Interviewer: The target is an HTH merR-type domain-containing protein, with this sequence: MPGFAVIQFTQDQMRALTGVSSETVRHWRKTIPYLATKTGKAARFSFADLVGLAVTHELVNSLGVHIGTISGGVDTLFRLLEESAAPVLEGGIAIITPTAASVCDSGSWGIDPSASPTLAIPLNPLISRLQQHVLPVAPSPSQTSLPFPPEAVRSRA

The starting minibinder is: SDEFRRRLEELRERYKDDSFRVRSFFYLLANNFMLSIGEDLIVYPSKDSFKVKDSDGNVLVEVYDPKDIEIAKRLYEIFKDERQ

The two are predicted to dock like this:
């Protein structure tokens, strides 16, 4: 049951919503096969992609994990999120290891004492950050004209 | 414009108590519309769907859920009116 909604974002839109720089994504494309195909002006990112990028950004920047160490798990996460809209849209906890990933309901999450070390990233705070107001007050609003063609839309000044 | 911001804020308030899925859809679609500066987009609003394509014919937005259609149409009207 794919897609009750399909929304695609350009690379510029992805940067604005996630805060992940183009340089960082270029670096990650070298180690994460899922991202390697998302290059150039024609690259498009789904909402699931934005969530996957946000999780990866937390692992690298907040937890200090080297991308090469977790690239297999992160690649799996991107593919899992792309295949299923429900965990992405309803939230949950992303569970990531160097080679695998899953998403579980927050009510069912727990430490398995027999499992290898894992990283757990709650999705709802990240999804909430992606939900920032469409008219953000501070950074980089375009104060110049917004030259949409007749059917296009304009960002707030 | 102040009217544009006011209308968006009113629309945001309309959905503030809906499910996480609905609120997430609203914000992401609004950001998609806001961030489409300089792109030629073709919008197909209808009773049973809402679609947006780029100038190359690629589908950028395609929704069929009645709630998502409602949200998309209301956002489109606000952004369309701000156009001119």

Designer: All structures and binding effects here are model predictions, so experiments might show something different.

Interviewer: Does changing F to L at position 33 improve the binder's predicted affinity?

Designer: No, predicted affinity drops. The change puts a smaller aliphatic side chain in place of an aromatic ring in the binder's second helix. Neither version docks convincingly, so there are no reliable contacts to explain the drop. F33 stays.

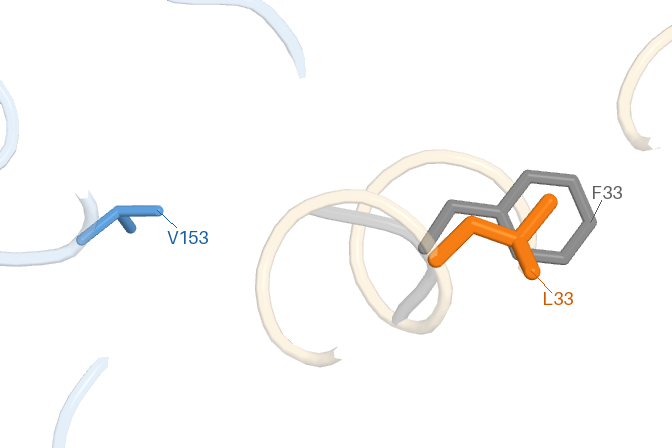
F to L at position 33 with target V153, showing the old side chain in gray, the new one in orange and target residues in blue. Throughout, dashed lines are the polar contacts of just the one model drawn; the text goes by what most predictions agree on, which may be fewer bonds.

Interviewer: If I introduce S to N at position 24 and L to S at position 28, does binding go down?

Designer: No, predicted binding goes up sharply, and the binder now has a well-defined place on the target. Its N24 rests against target F47 and hydrogen-bonds to Q131, while its S28 only grazes target I7, F9 and F47. The longer amide may supply a polar anchor while the small serine lets the second helix sit closer, though this variant cannot separate the two. Both changes carry forward.

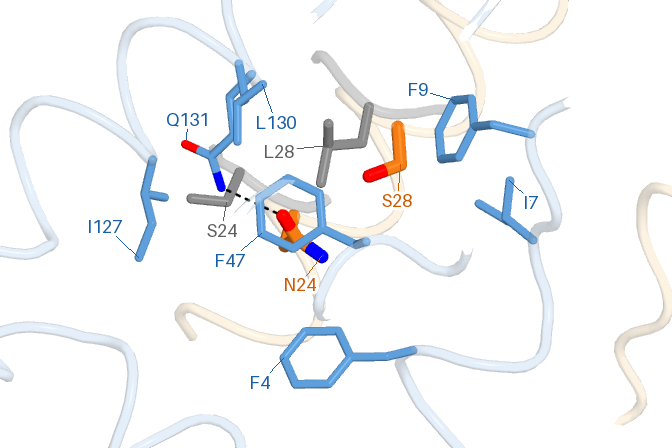
S to N at position 24 and L to S at position 28, with target residues including I7, F9, F47 and Q131.

Interviewer: Weaker or stronger: the binder with R to P at position 12 and L to F at position 35?

Designer: Much weaker in the prediction, with no dependable placement. Binder R12 normally lies against target L135 and hydrogen-bonds to the backbone of P136, while binder L35 fits against target Q13, A16 and L17. Proline could distort the first helix, and phenylalanine could crowd the leucine's site. Either might be responsible, and neither is kept.

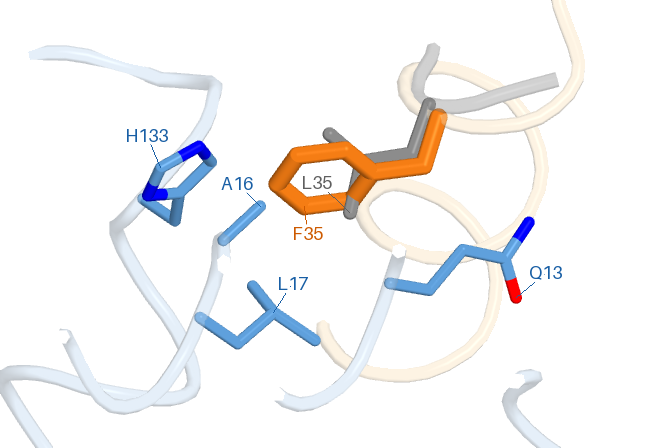
L to F at position 35, overlaid on the earlier pose, with target Q13, A16, L17 and H133.

Interviewer: Where does a variant with F to I at position 25 and E to V at position 62 stand against the best design so far?

Designer: Far behind in predicted binding, and its docking is uncertain. Binder F25 covers target V6 and I7, which isoleucine may reach less well. Binder E62, in the third strand, pairs with target V6 through a backbone hydrogen bond. Valine could in principle make that bond too, so the missing ring is a plausible cause, but it is not isolated here.

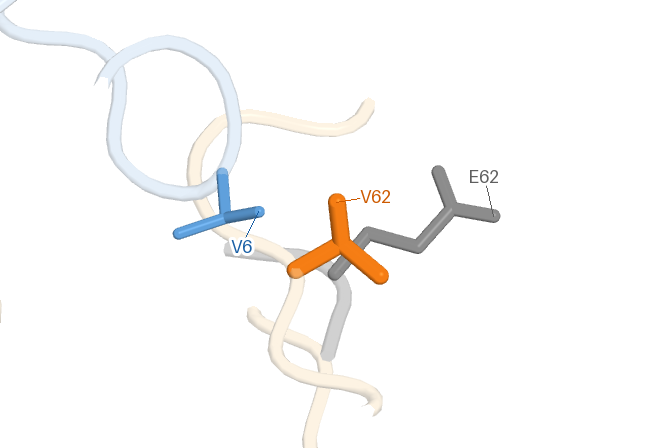
E to V at position 62, overlaid on the earlier pose, with target V6.

Interviewer: Does L to V at position 60 give better affinity than the best design so far?

Designer: Yes, better predicted affinity. This third-strand residue keeps its backbone hydrogen bond with target Q8 and gives up its contact with target R44. The contacts alone do not explain a gain, but valine's preference for strands may steady the backbone pairing. V60 joins N24 and S28.

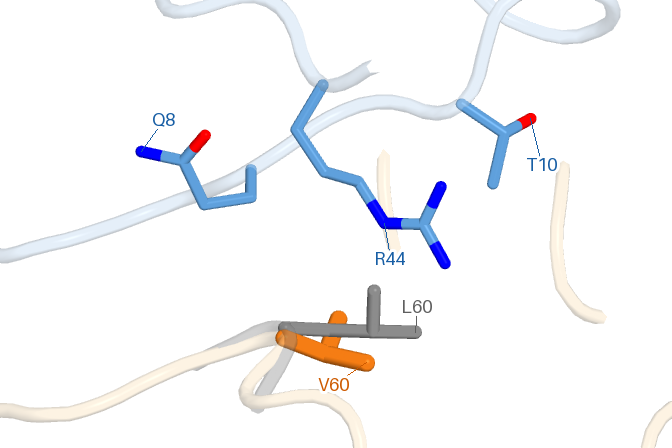
L to V at position 60, with target Q8, T10 and R44.

Interviewer: Does L to I at position 8 improve affinity?

Designer: No, computed affinity drops. L8, in the binder's first helix, leans on target L135, whereas isoleucine finds no lasting contact. The binder shifts, bringing its I37 against target P147 and its R83 against target F148, without making up the loss. Since leucine and isoleucine are isomers, shape seems to matter here as well as hydrophobicity. L8 stays.

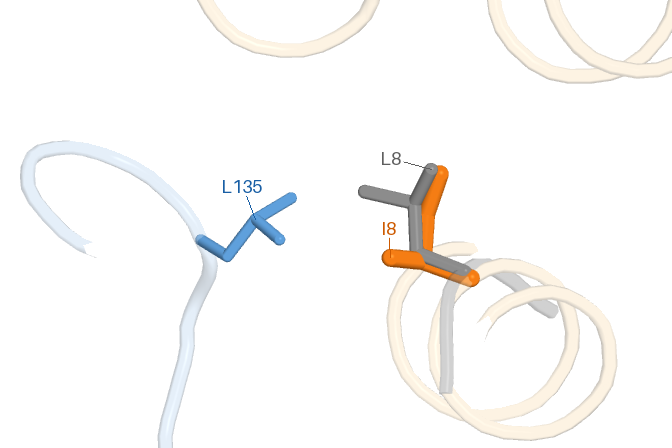
L to I at position 8, with target L135 and the old binder overlaid on the new pose.

Interviewer: If I introduce N to S at position 24 and N to L at position 32, does binding go down?

Designer: Yes, modelled binding drops steeply, and the binder moves. Its S24 loses the hydrogen bond to target Q131 and only brushes that residue and F47. Its L32 still meets target I7 and F9 but lacks the amide that bonds to the backbone of target Q8. Both positions lose polar contacts, so the blame cannot be assigned to one.

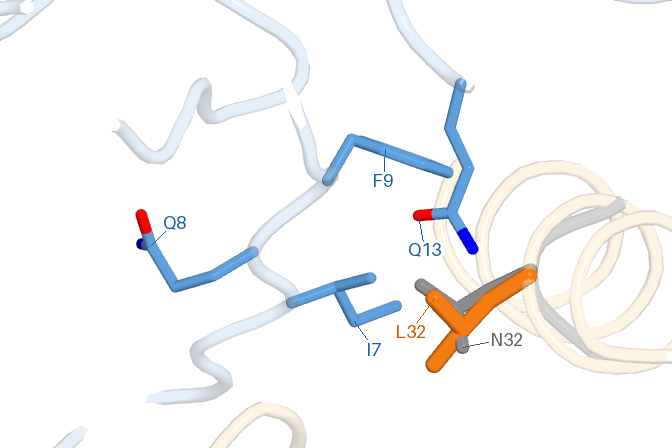
N to L at position 32, with target I7, Q8, F9 and Q13 and the old binder overlaid on the new pose.

Interviewer: Weaker or stronger: L to R at position 8 with N to T at position 32?

Designer: Far weaker, as predicted binding goes, and no clear binding mode remains. Arginine puts a charge where binder L8 meets the nonpolar target L135. Threonine is less suited to a helix and may not reach target I7, F9 and the Q8 backbone as binder N32 does. Both explanations are inferences, and both changes are dropped.

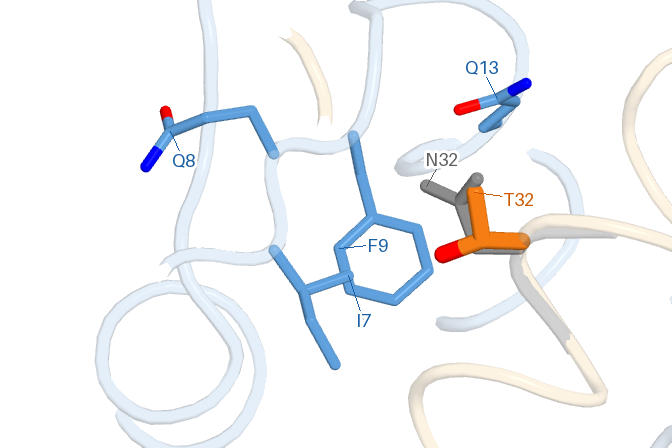
N to T at position 32, overlaid on the earlier pose, with target I7, Q8, F9 and Q13.

Interviewer: Where does N to K at position 24 stand relative to the best design so far?

Designer: Far behind in predicted binding. This change alone leaves the binder without a reliable placement. Its N24 fits against target F47 while hydrogen-bonding to Q131, and a long, charged lysine probably cannot do both. Serine may be too short for this site and lysine too long.

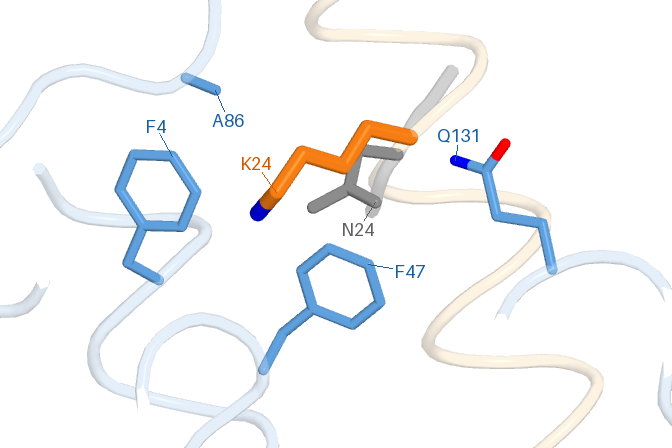
N to K at position 24, with target F4, F47, A86 and Q131.

Interviewer: Do N to H at position 24 and Y to H at position 27 give better affinity?

Designer: No, much poorer predicted affinity, with no settled pose. Binder N24 and Y27 both engage target Q131, by hydrogen bonding and close packing respectively. Histidine can form hydrogen bonds, but its ring may not reproduce the amide's geometry, and it offers less surface than tyrosine. N24 and Y27 stay.

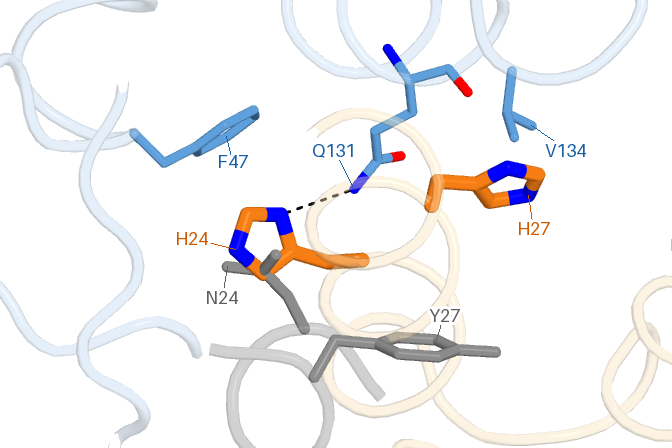
N to H at position 24 and Y to H at position 27, with target F47, Q131 and V134.

Interviewer: Does L to Y at position 35 improve affinity?

Designer: No, predicted affinity falls a long way. Tyrosine meets the same target residues as leucine: Q13, A16 and L17. Nearby, binder N32 loses contact with target F9 and gains a backbone hydrogen bond to target Q13. The larger ring may be nudging this end of the helix out of place, which would also fit the earlier variant containing F35.

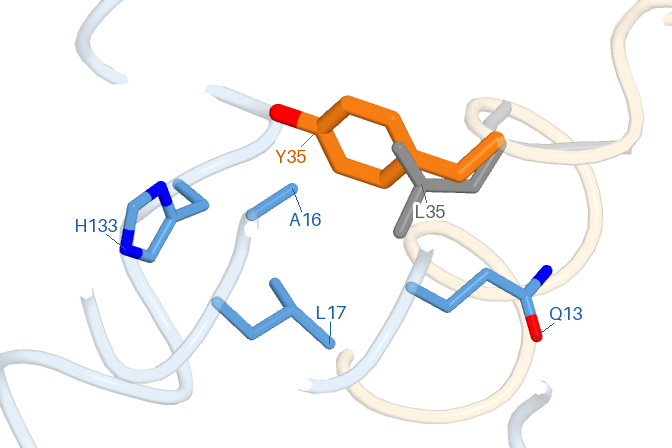
L to Y at position 35, with target Q13, A16, L17 and H133 and the old binder overlaid on the new pose.

Interviewer: If I introduce N to F at position 32 and D to E at position 68, does binding go down?

Designer: No, predicted binding goes up. Binder F32 gives up the hydrogen bond to the target Q8 backbone but sets an aromatic ring against the hydrophobic I7 and F9. Position 68, in the third helix, only skims target A5 either way. Binder Y27 gains contact with target V137 and binder V61 with target I7, while binder R21 leaves target A86 and binder N31 stops packing against target V134. The ring seems the likelier contributor, though it is not isolated. Both changes carry forward.

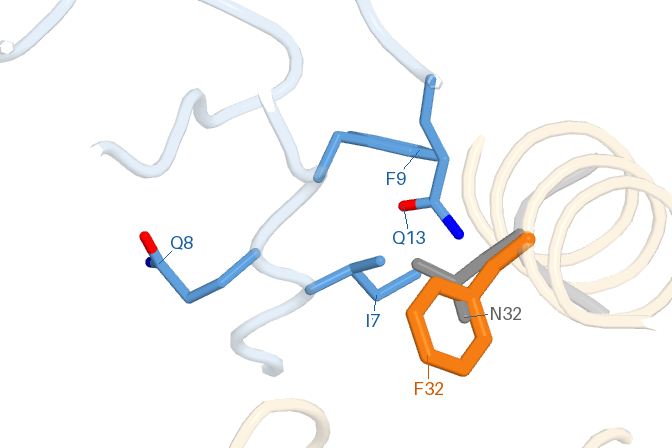
N to F at position 32, with target I7, Q8, F9 and Q13.

Interviewer: Weaker or stronger: R to F at position 5 with E to D at position 13?

Designer: Neither, as predicted binding is about the same. Binder R5 hydrogen-bonds to the backbone of target V134 and lies along L135, whereas phenylalanine only grazes them. Binder D13 picks up a faint contact with target A138, and binder R21 gains a hydrogen bond to the backbone of target G3. Gains may offset losses, and neither change is kept.

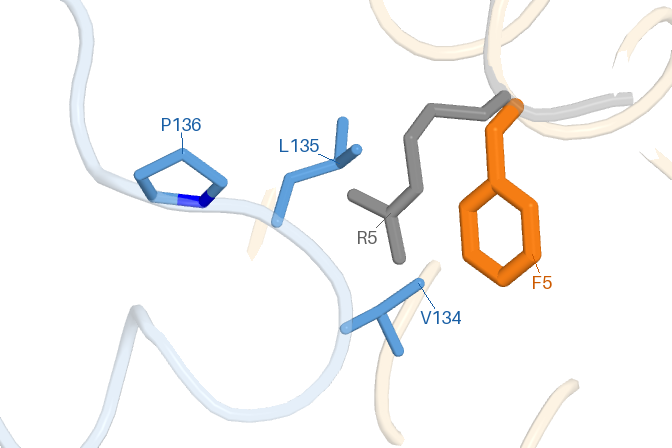
R to F at position 5, with target V134, L135 and P136.

Interviewer: Where does a variant with N to W at position 31 and E to V at position 68 stand?

Designer: Far behind the best design so far in modelled binding, with no trustworthy docking. Binder N31 nestles against target L17 and H133 and hydrogen-bonds to the backbones of L130 and V134. Tryptophan is much bulkier and cannot copy that amide's bonding. Binder E68 hardly meets target A5, so position 31 is the likelier cause, although the changes come together.

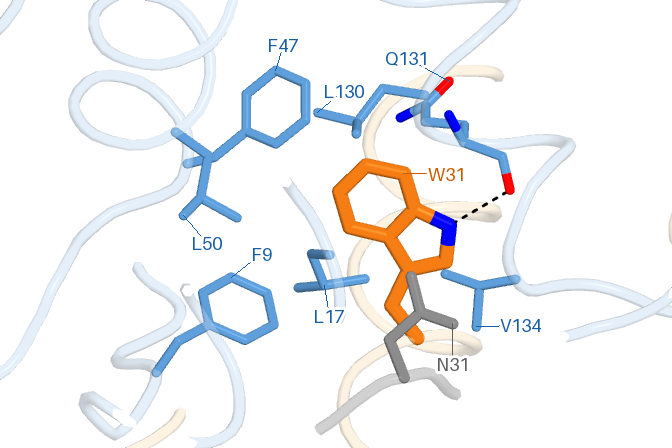
N to W at position 31, with target residues including L17, F47, L130 and V134.

Interviewer: Do D to E at position 2 and V to A at position 63 give better affinity?

Designer: No, about equal predicted affinity. Binder position 2 has no lasting target contact either way, and alanine at 63 loosens the contact with target A5. New contacts may compensate: binder F32 meets target Q13, binder E62 lies against target V6, and binder E68 hydrogen-bonds to the target A5 backbone. The best design so far is unchanged.

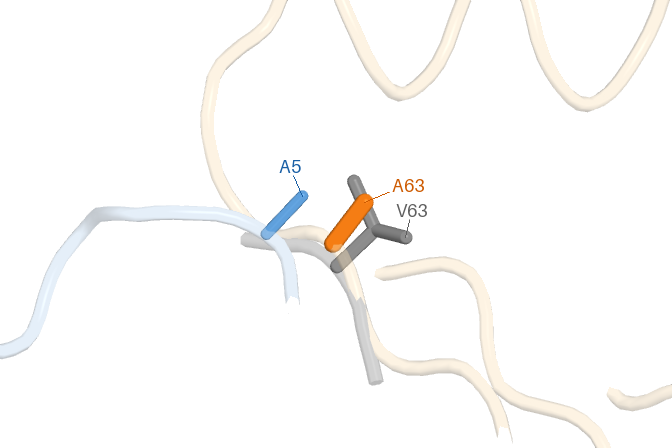
V to A at position 63, with target A5.

Interviewer: Does L to Y at position 8, together with Y to I at position 27, improve affinity?

Designer: No, computed affinity drops heavily. Binder Y8 still meets target L135, and binder I27 keeps target Q131 but loses V137. The pose changes, so binder R12 and F26 leave target L135 and R12 loses its bond to the target P136 backbone. Binder F4 and M34 reach target L135 instead, and binder N31 settles against target V134. These replacements apparently suit the target loop less well, and neither change stays.

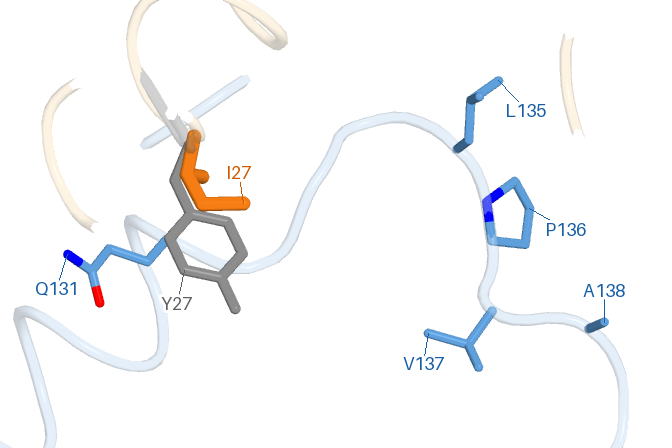
Y to I at position 27, with target Q131, L135, P136, V137 and A138.

Interviewer: If I introduce R to F at position 5 alone, does binding go down?

Designer: No, predicted binding holds steady. Phenylalanine loses the bond to the target V134 backbone and makes only slight contact with L135. Binder R12 also loses its bond to target P136, and binder Y27 its contact with target V137. The contacts do not explain why this costs so little, but R5 appears replaceable. With no gain, the change is not kept.

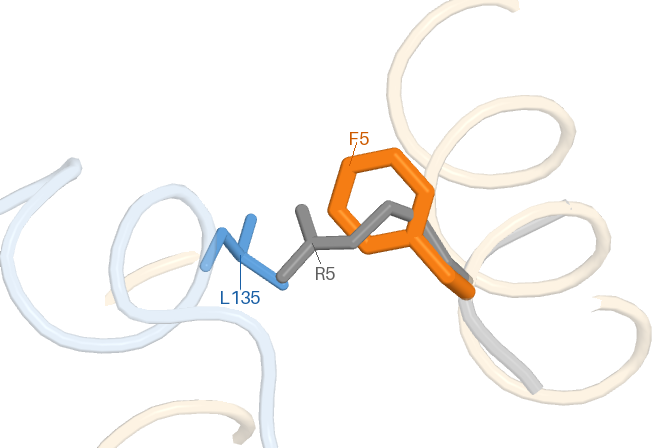
R to F at position 5, with target L135 and the old binder overlaid on the new pose.

Interviewer: Which design is best overall?

Designer: The one with S to N at position 24, L to S at position 28, N to F at position 32, L to V at position 60 and D to E at position 68. Its predicted binding is far better than the starting design's, and its interface is modelled with confidence.

Its sequence is: SDEFRRRLEELRERYKDDSFRVRNFFYSLANFFMLSIGEDLIVYPSKDSFKVKDSDGNVVVEVYDPKEIEIAKRLYEIFKDERQ

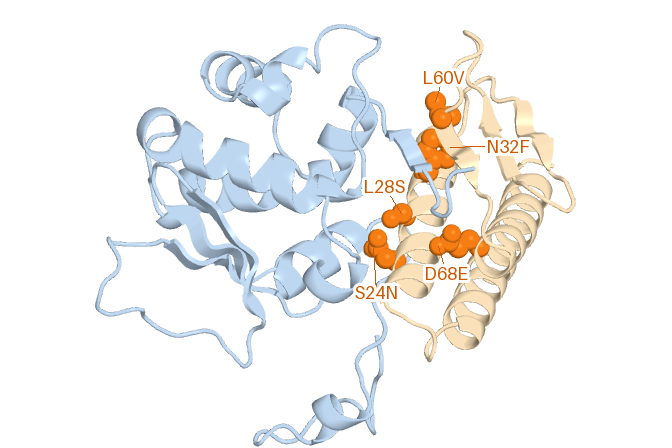
The whole final complex, with the target in pale blue, the binder in pale orange and side chains that differ from the start as orange spheres.

Interviewer: What does this target want from a binder?

Designer: The predictions favor a second helix that combines compact polar anchors with fitted hydrophobic groups. Asparagine suits binder position 24, at target F47 and Q131, and position 31, at the backbones of target L130 and V134. Leucine suits position 35, against target Q13, A16 and L17. A small serine at 28 and phenylalanine at 32, facing target I7 and F9, each belong to a favorable pair of changes.

On one side, the binder's third strand pairs with the backbones of target V6 and Q8, with valine favored over leucine at 60. On the other, binder L8, R12 and Y27 hold the target loop from L135 to V137. Binder positions 2, 5, 13 and 63 look more tolerant.

The predictions argue most directly against lysine at 24, tyrosine at 35, isoleucine at 8 and, in the starting design, leucine at 33. Paired changes also suggest avoiding a bulky ring at 31, proline at 12 and smaller replacements for the aromatic residues at 25 and 27.